The target is tRNA (guanine(26)-N(2))-dimethyltransferase from Halobacterium salinarum.

Target sequence: MDVSEGGVTVSVPTASGGGEGAADDVFFNATQELNRDLTVATLAAFREREPRAASYLDAMTASGIRGVRAANAGWDVTMADVDADAVELATSNLARNGLDGEVVARDANSLLHDHDRVLDVVDIDPFGSPMPFADAAFANARNLVCVTATDTAPLCGAHFESGVRKYSATPRNTNYHAEMGLRILLGALARTAARYDVGVTPILSHVSDHYVRTYLELDHRATDANAAVEQVGHVYHCQQCLSRDHEYGLVAAPRAECPRCGGHQVLTAGPLWLGPAHEEAFAASVREQLTREMGEASQAFHLLQTIEGELHEPTHYDQHRLYSQWGEPAVGMAEFLDQLRDAGLRASRTHFGGTTFKTDGGLAEVEAAVL

Starting minibinder: MRYKVTMDLSSLTARDQRYFRRSVAKDRREHSETVFGMNFDPDKEILTVYATDDDVRDDIKVAGEFYDLEVILEEI

Predicted structure:
Amino acid sequence: MDVSEGGVTVSVPTASGGGEGAADDVFFNATQELNRDLTVATLAAFREREPRAASYLDAMTASGIRGVRAANAGWDVTMADVDADAVELATSNLARNGLDGEVVARDANSLLHDHDRVLDVVDIDPFGSPMPFADAAFANARNLVCVTATDTAPLCGAHFESGVRKYSATPRNTNYHAEMGLRILLGALARTAARYDVGVTPILSHVSDHYVRTYLELDHRATDANAAVEQVGHVYHCQQCLSRDHEYGLVAAPRAECPRCGGHQVLTAGPLWLGPAHEEAFAASVREQLTREMGEASQAFHLLQTIEGELHEPTHYDQHRLYSQWGEPAVGMAEFLDQLRDAGLRASRTHFGGTTFKTDGGLAEVEAAVL
Amino acid sequence: MRYKVTMDLSSLTARDQRYFRRSVAKDRREHSETVFGMNFDPDKEILTVYATDDDVRDDIKVAGEFYDLEVILEEI
Repeated sequence: MDVSEGGVTVSVPTASGGGEGAADDVFFNATQELNRDLTVATLAAFREREPRAASYLDAMTASGIRGVRAANAGWDVTMADVDADAVELATSNLARNGLDGEVVARDANSLLHDHDRVLDVVDIDPFGSPMPFADAAFANARNLVCVTATDTAPLCGAHFESGVRKYSATPRNTNYHAEMGLRILLGALARTAARYDVGVTPILSHVSDHYVRTYLELDHRATDANAAVEQVGHVYHCQQCLSRDHEYGLVAAPRAECPRCGGHQVLTAGPLWLGPAHEEAFAASVREQLTREMGEASQAFHLLQTIEGELHEPTHYDQHRLYSQWGEPAVGMAEFLDQLRDAGLRASRTHFGGTTFKTDGGLAEVEAAVL
Repeated sequence: MRYKVTMDLSSLTARDQRYFRRSVAKDRREHSETVFGMNFDPDKEILTVYATDDDVRDDIKVAGEFYDLEVILEEI
């Protein structure tokens, strides 16, 4: 069947039992339109800051939708898939939109290793974990690596053992689990890039119900790799009072007891990224690149405004969880944030959820401001 | 507290109205505990959303900002 999004039309597999041929086995996810809309706007914003960036790799192209949309936006596109049927479909989808590009039947890792620092932007969007492709991407990409992970349960610690294996880290299923997943992924990516003397800077990151997505600007200097690794550390989370703290460094220092409540159930999470997950000015630039042909543009606009104002604290709180623990009725989020600000705290919404917020205050200061 | 949130979509193309209404419908499904009604009048091209939370009104207003839409709030 035909799908139109973002000013292009592509043929994608149907769910019908009619048997359309080999193209029917090629993956397409209609619910990822927001991710693709944000990607096009992000690439446009990135090209403004790096005008020499021109080549884009859609490393797991499937139907070709990412590559076709990037080509329509003016990128010199290479689209790869191991599946010859996906390559045929992606080739047809470029042609039907009057677009040029190279489509190859190649393993993404092999392709990347043949193109040492030739590809300006590399987009890794596989099923599940992106980590099997991270080494090739950071060894060979020049300016930007875009990463999607869809194995959110391992990342956030709900599938703990899988998360440990896939990310060489200890994720924990806390009440900030969406951010946990993002920061575990970022920490793994930063450590992977560093072994190739590549420093990463997350310039935009976002989490939805079904994926984690991040855009990493690359610096090819050992000193920048060291600086990125210095942003990695651990979070210590009290399961009793929800107090948390963090500490930079690759060696954890588990807490025997919570310094706030004295409880002995303090979880250690990490190594994970403790630094900024986005740049405010870049997020604003991405928002300015949204177009009305994008079907998810108003959702993307709202998301980016939220990210622009989001504090860089490494964890967030859930307002409803805190009021439940206090045994008090919650007020609205706008009123709540005003109460924190009136008490001299910094405060913001976060994009991780409708009741999530960040502050530079600890729980004692938050309680004093709102109770 | 309950709110009636009203948006006149008549300045938008049919495509843009469809995209915006789809976005609001997605928000309603994700926030079904606080968004209890949604109606589109195709003759007047007016979208109405009923919510129990002024944070939902503010979220819709921000989403409508992309299309330069005026959002009218009435407490009910």

All structures and outcomes here are computed from models of the binding interface, not measured.

What does D16->E do in the binder's first helix? Predicted binding is stronger, and this mutant becomes the running best. Both acids rest against the target's R292 and form a salt bridge with it. Glutamate is one carbon longer, so it may reach the arginine more comfortably.

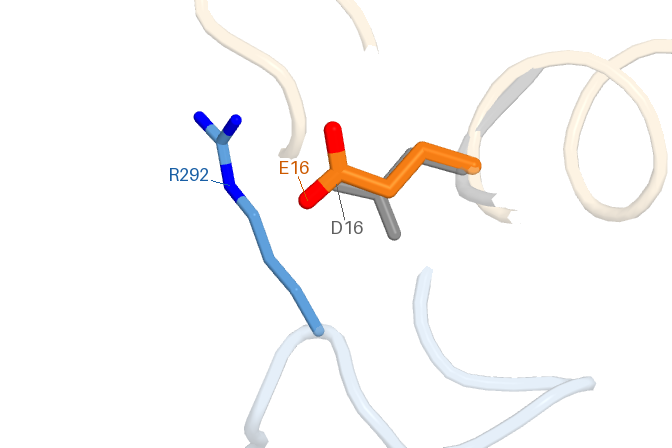
D16->E beside target R292, with the old side chain gray, the new one orange and target residues blue. The close-ups each come from a single predicted structure, whose polar contacts are dashed; some don't hold up in repeat predictions, and the text doesn't count them.

How does Y19->K, a turn further along, fare? It makes predicted binding far weaker. The tyrosine lies against target M294 and G295, whereas the lysine mutant cannot be placed reliably on the target. A flexible, charged chain is probably a poor substitute for a broad ring there.

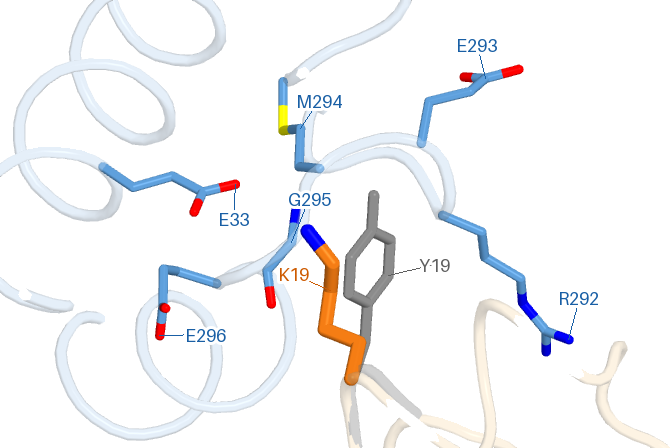
Y19->K laid onto the earlier design's pose, near target E33 and R292 through E296.

What about Y19->R together with K26->R, both in the first helix? Again, predicted binding is far weaker. No dependable bound arrangement emerges. Since binder K26 only grazes target A30, losing the tyrosine is the likelier cause, but this mutant does not separate the two replacements.

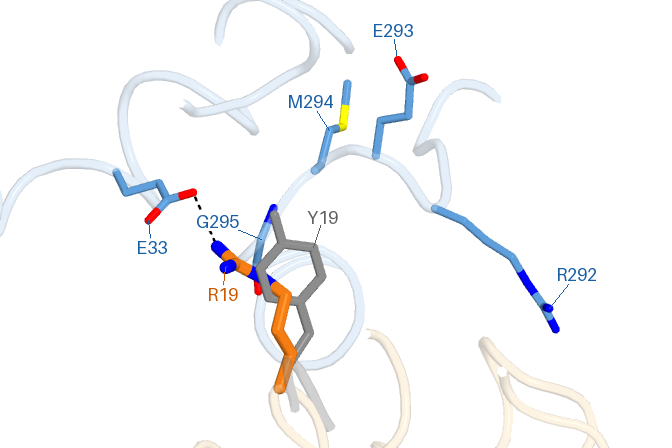
Y19->R with target E33 and R292 through G295.

What happens with S23->F, in the same helix? Predicted binding is about the same, and the serine stays. Its hydrogen bonds to target S298 and Q299 give way to phenylalanine packing against those residues, with some rearrangement along the binder's second helix. The new packing may roughly repay the lost polar contacts.

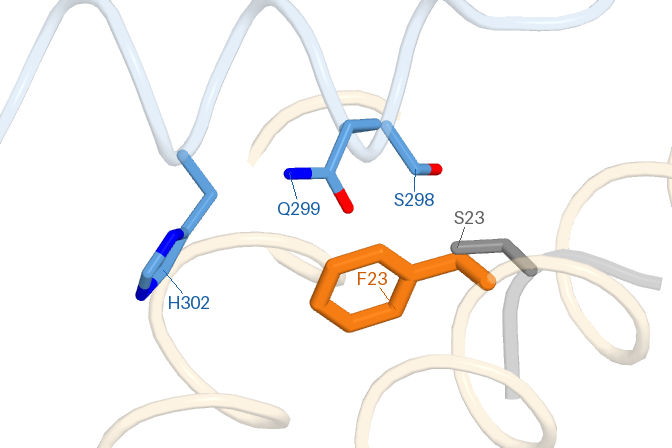
S23->F among target S298, Q299 and H302.

Does Y19->H change the picture? This mutant has weaker predicted binding and is set aside. Histidine keeps an aromatic ring, but a smaller, more polar one, which may cover target M294 and G295 less well. The binder's placement is too uncertain to confirm that.

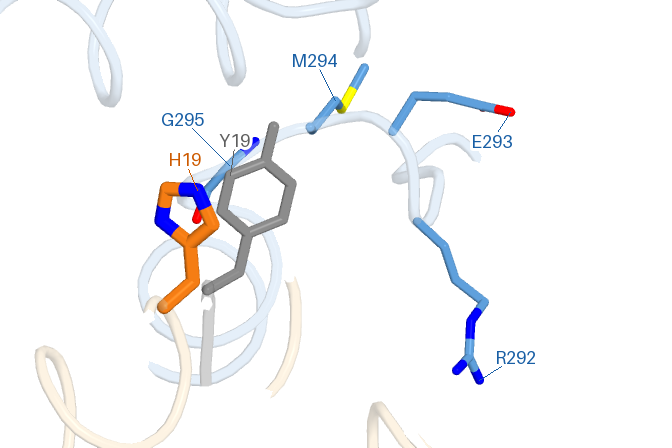
Y19->H alongside target R292, E293, M294 and G295.

What comes of D27->L, later in the first helix? Predicted binding strengthens, and leucine joins the running best. The aspartate only brushes target Q299, and the leucine only brushes H302. Elsewhere, binder D59 takes over from D55 in a salt bridge to target R349, while D55 settles against target G332. Binder K26 now leans on target Q299, though S23 loses hydrogen bonding to it and E16 loses packing with target R292. The benefit may therefore be indirect.

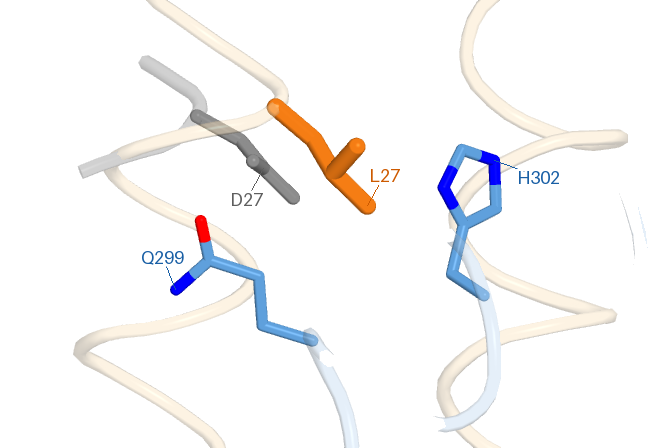
D27->L near target Q299 and H302.

How does the first helix take F20->V? The result is far weaker predicted binding. The phenylalanine makes only glancing contact with target S298, yet the valine mutant has no convincing docked position. Target contacts do not explain this. Perhaps the ring supports the binder's own fold, or valine suits the helix poorly.

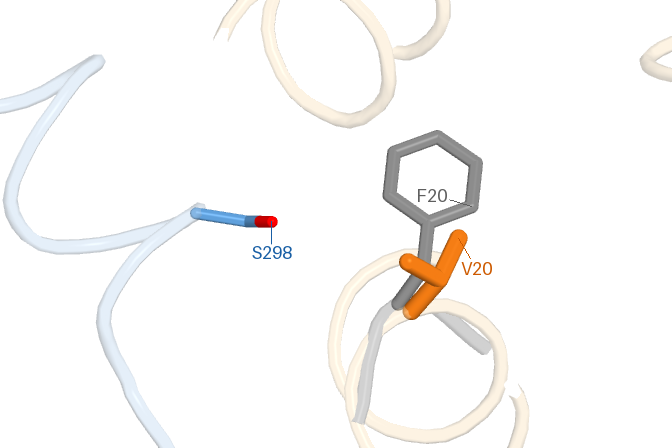
F20->V next to target S298.

And S23->T, which adds a methyl group? Predicted binding is far stronger, making this the running best. Serine's hydrogen bond to target S298 is exchanged for threonine packing against Q299. Meanwhile, binder Y19 gains a hydrogen bond to target E33 and nestles against both E33 and E296. That better-seated tyrosine plausibly outweighs the contacts given up by binder R22 and A63.

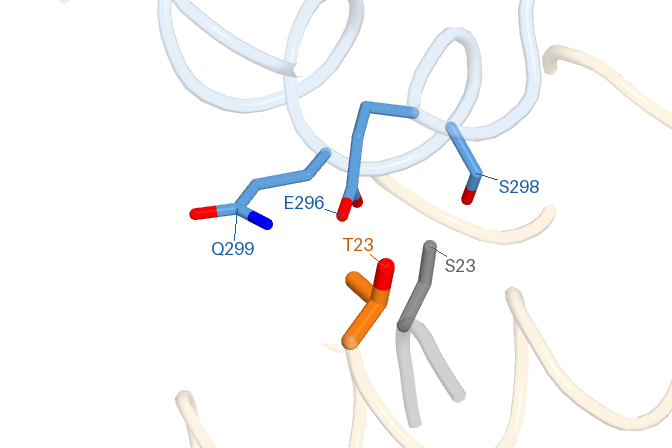
S23->T with target E296, S298 and Q299.

With T23 in place, what does Y19->K do? It leaves predicted binding far weaker. This time the lysine forms salt bridges with target E33 and E296 and touches G295. However, the ring's packing against those glutamates is gone, and binder R22 loses its own bridge to E296. Matching charges apparently cannot replace the tyrosine's shape and hydroxyl.

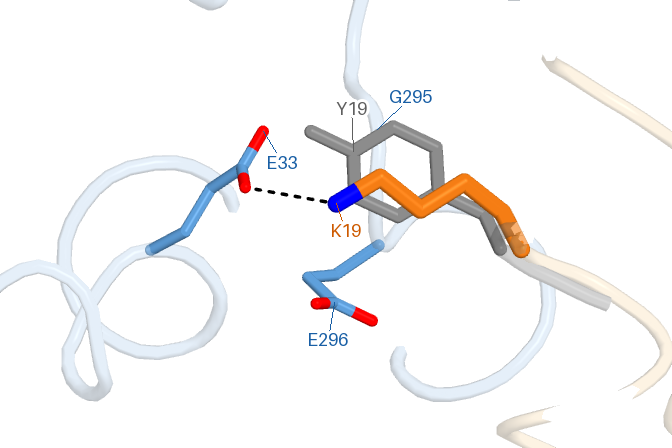
Y19->K beside target E33, G295 and E296.

What is the effect of D59->Y, in the second helix? Predicted binding weakens sharply. The aspartate hydrogen-bonds to target H302 and pairs with the charge of R349, while tyrosine retains only the packing against H302. The whole binder shifts, and its Y19 loses hold of target E33 and E296. A short acid seems to help keep the binder aligned.

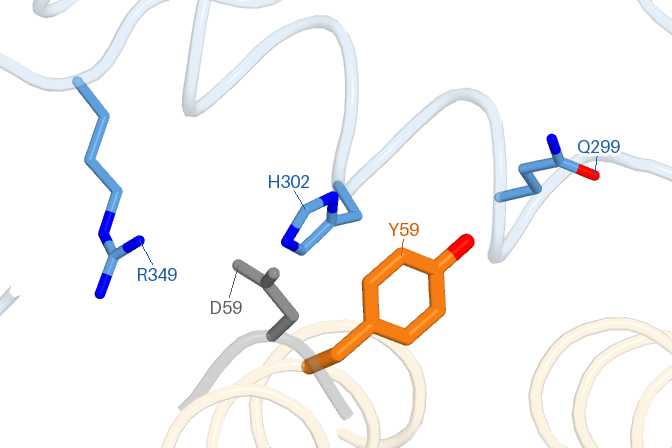
D59->Y among target Q299, H302 and R349.

Does S10->T, in a binder loop, matter? Predicted binding is essentially unchanged, so the replacement is not kept. Neither side chain stays in contact with the target, which probably leaves the extra methyl group nothing to act on.

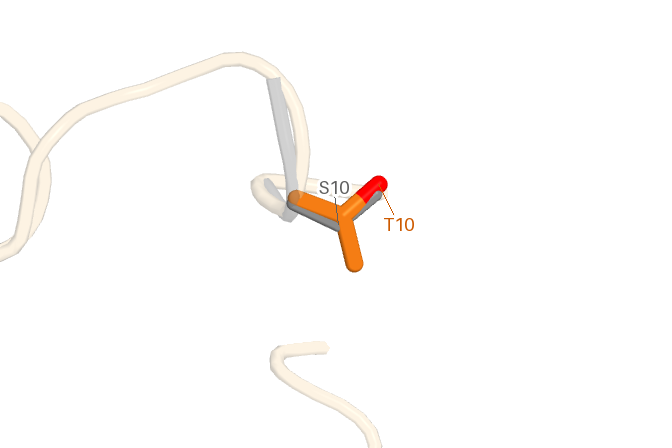
S10->T, with no target residue close enough to draw.

How about H31->D, toward the end of the first helix? This mutant is predicted to bind far more weakly. Histidine rests on target G354, while aspartate finds no lasting partner. Glycine leaves the backbone exposed, a surface that likely suits a flat ring better than a small, charged group. A hydrogen bond gained between binder E65 and target Q305 does not compensate.

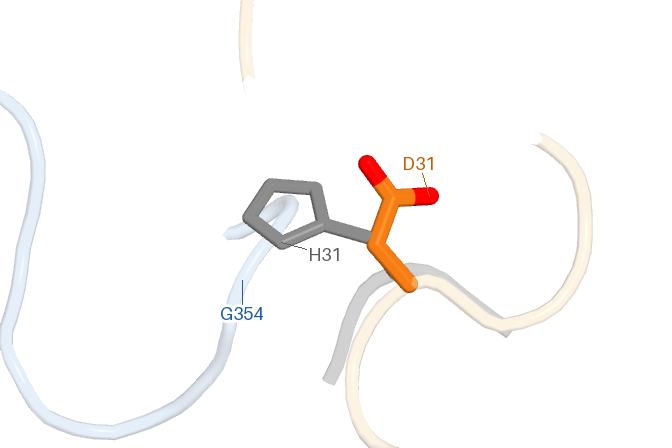
H31->D near target G354.

Back in the middle of that helix, what does T23->L bring? Predicted binding becomes far weaker. Threonine fits against target Q299, but with leucine the complex is too uncertain to read. Bulk alone is a doubtful explanation, since the larger phenylalanine matches serine in an earlier design. Threonine's particular combination of a short branch and a hydroxyl may be what counts.

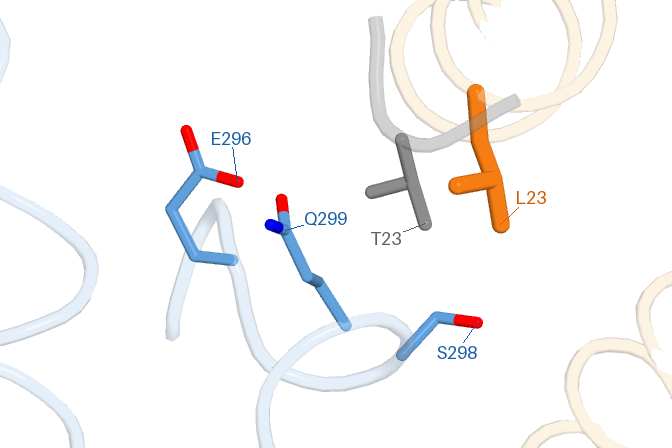
T23->L with target E296, S298 and Q299.

What do D53->N and D54->T do together, where a loop enters the second helix? They give stronger predicted binding, and both pass into the running best. Neither aspartate has a steady target partner; afterward, N53 just skims target G332 and T54 still has none. The contacts do not explain the gain. Less negative charge near binder D55 might help, but neither replacement can be credited alone.

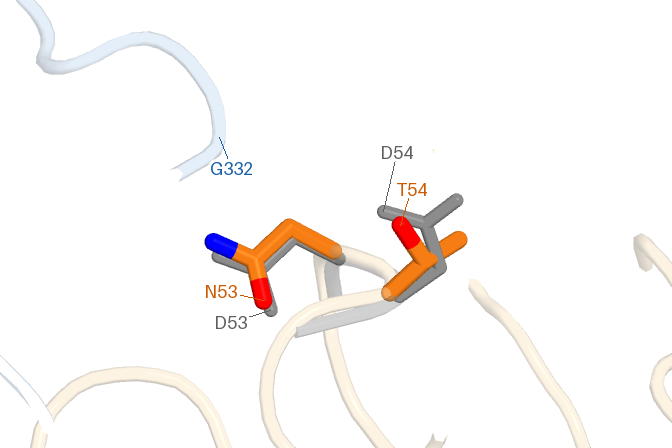
D53->N and D54->T, shown with target G332.

What follows from A63->L, in the second helix? Predicted binding is far weaker, so alanine stays. Its backbone hydrogen bond to target S298 is replaced by leucine packing against S298 and H302. Binder R22 and K26 gain salt bridges to target E33 and E296, respectively, but Y19 loses its contacts with those glutamates. The larger side chain may wedge the binder out of its preferred seat.

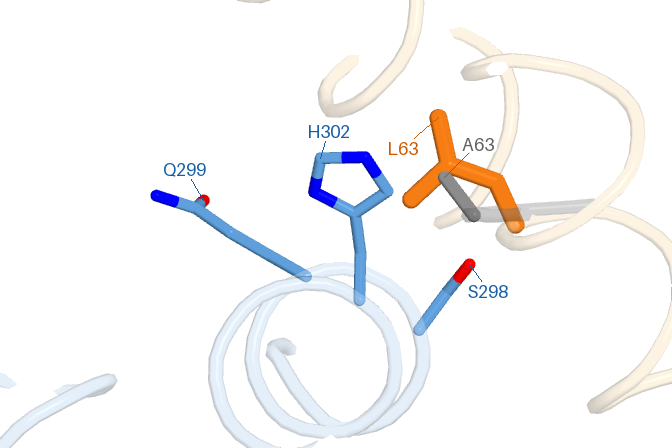
A63->L among target S298, Q299 and H302.

The best design overall carries D16->E, S23->T, D27->L, D53->N and D54->T. Its predicted binding is far stronger than the starting design's, and its interface is modelled with confidence.

Final sequence: MRYKVTMDLSSLTAREQRYFRRTVAKLRREHSETVFGMNFDPDKEILTVYATNTDVRDDIKVAGEFYDLEVILEEI

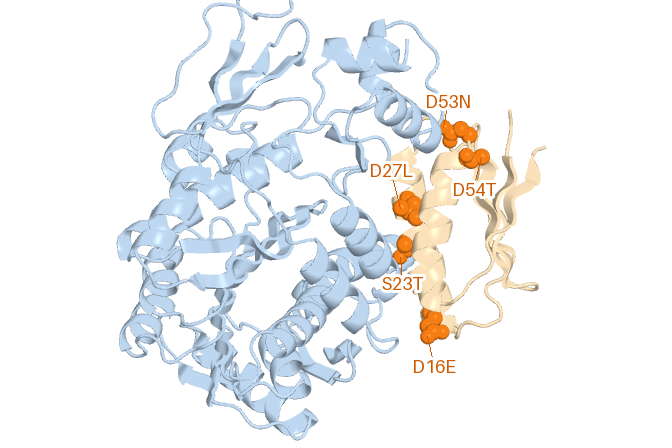
The whole final complex, with the target pale blue, the binder pale orange and side chains that differ from the start as orange spheres.

Along the binder's first helix, the predictions favor glutamate at 16 to pair with target R292, tyrosine at 19 to meet target E33, G295 and E296, threonine at 23 against target Q299, and histidine at 31 over target G354. They also prefer phenylalanine at 20, leucine at 27 and the neutral N53 and T54 pair, although these hardly meet the target.

In the second helix, they favor aspartate at 59 for target H302 and R349, and a small alanine at 63 beside target S298. Binder V62, E65, F66 and Y67 add packing across a patch that includes target R292, S298 and F301, though no mutant tests them.

The replacements to avoid, by these predictions, are lysine or histidine at 19 (and probably arginine), valine at 20, leucine at 23, aspartate at 31, and bulky side chains at 59 or 63. In these models, new salt bridges do not make up for removing or unseating the binder's Y19.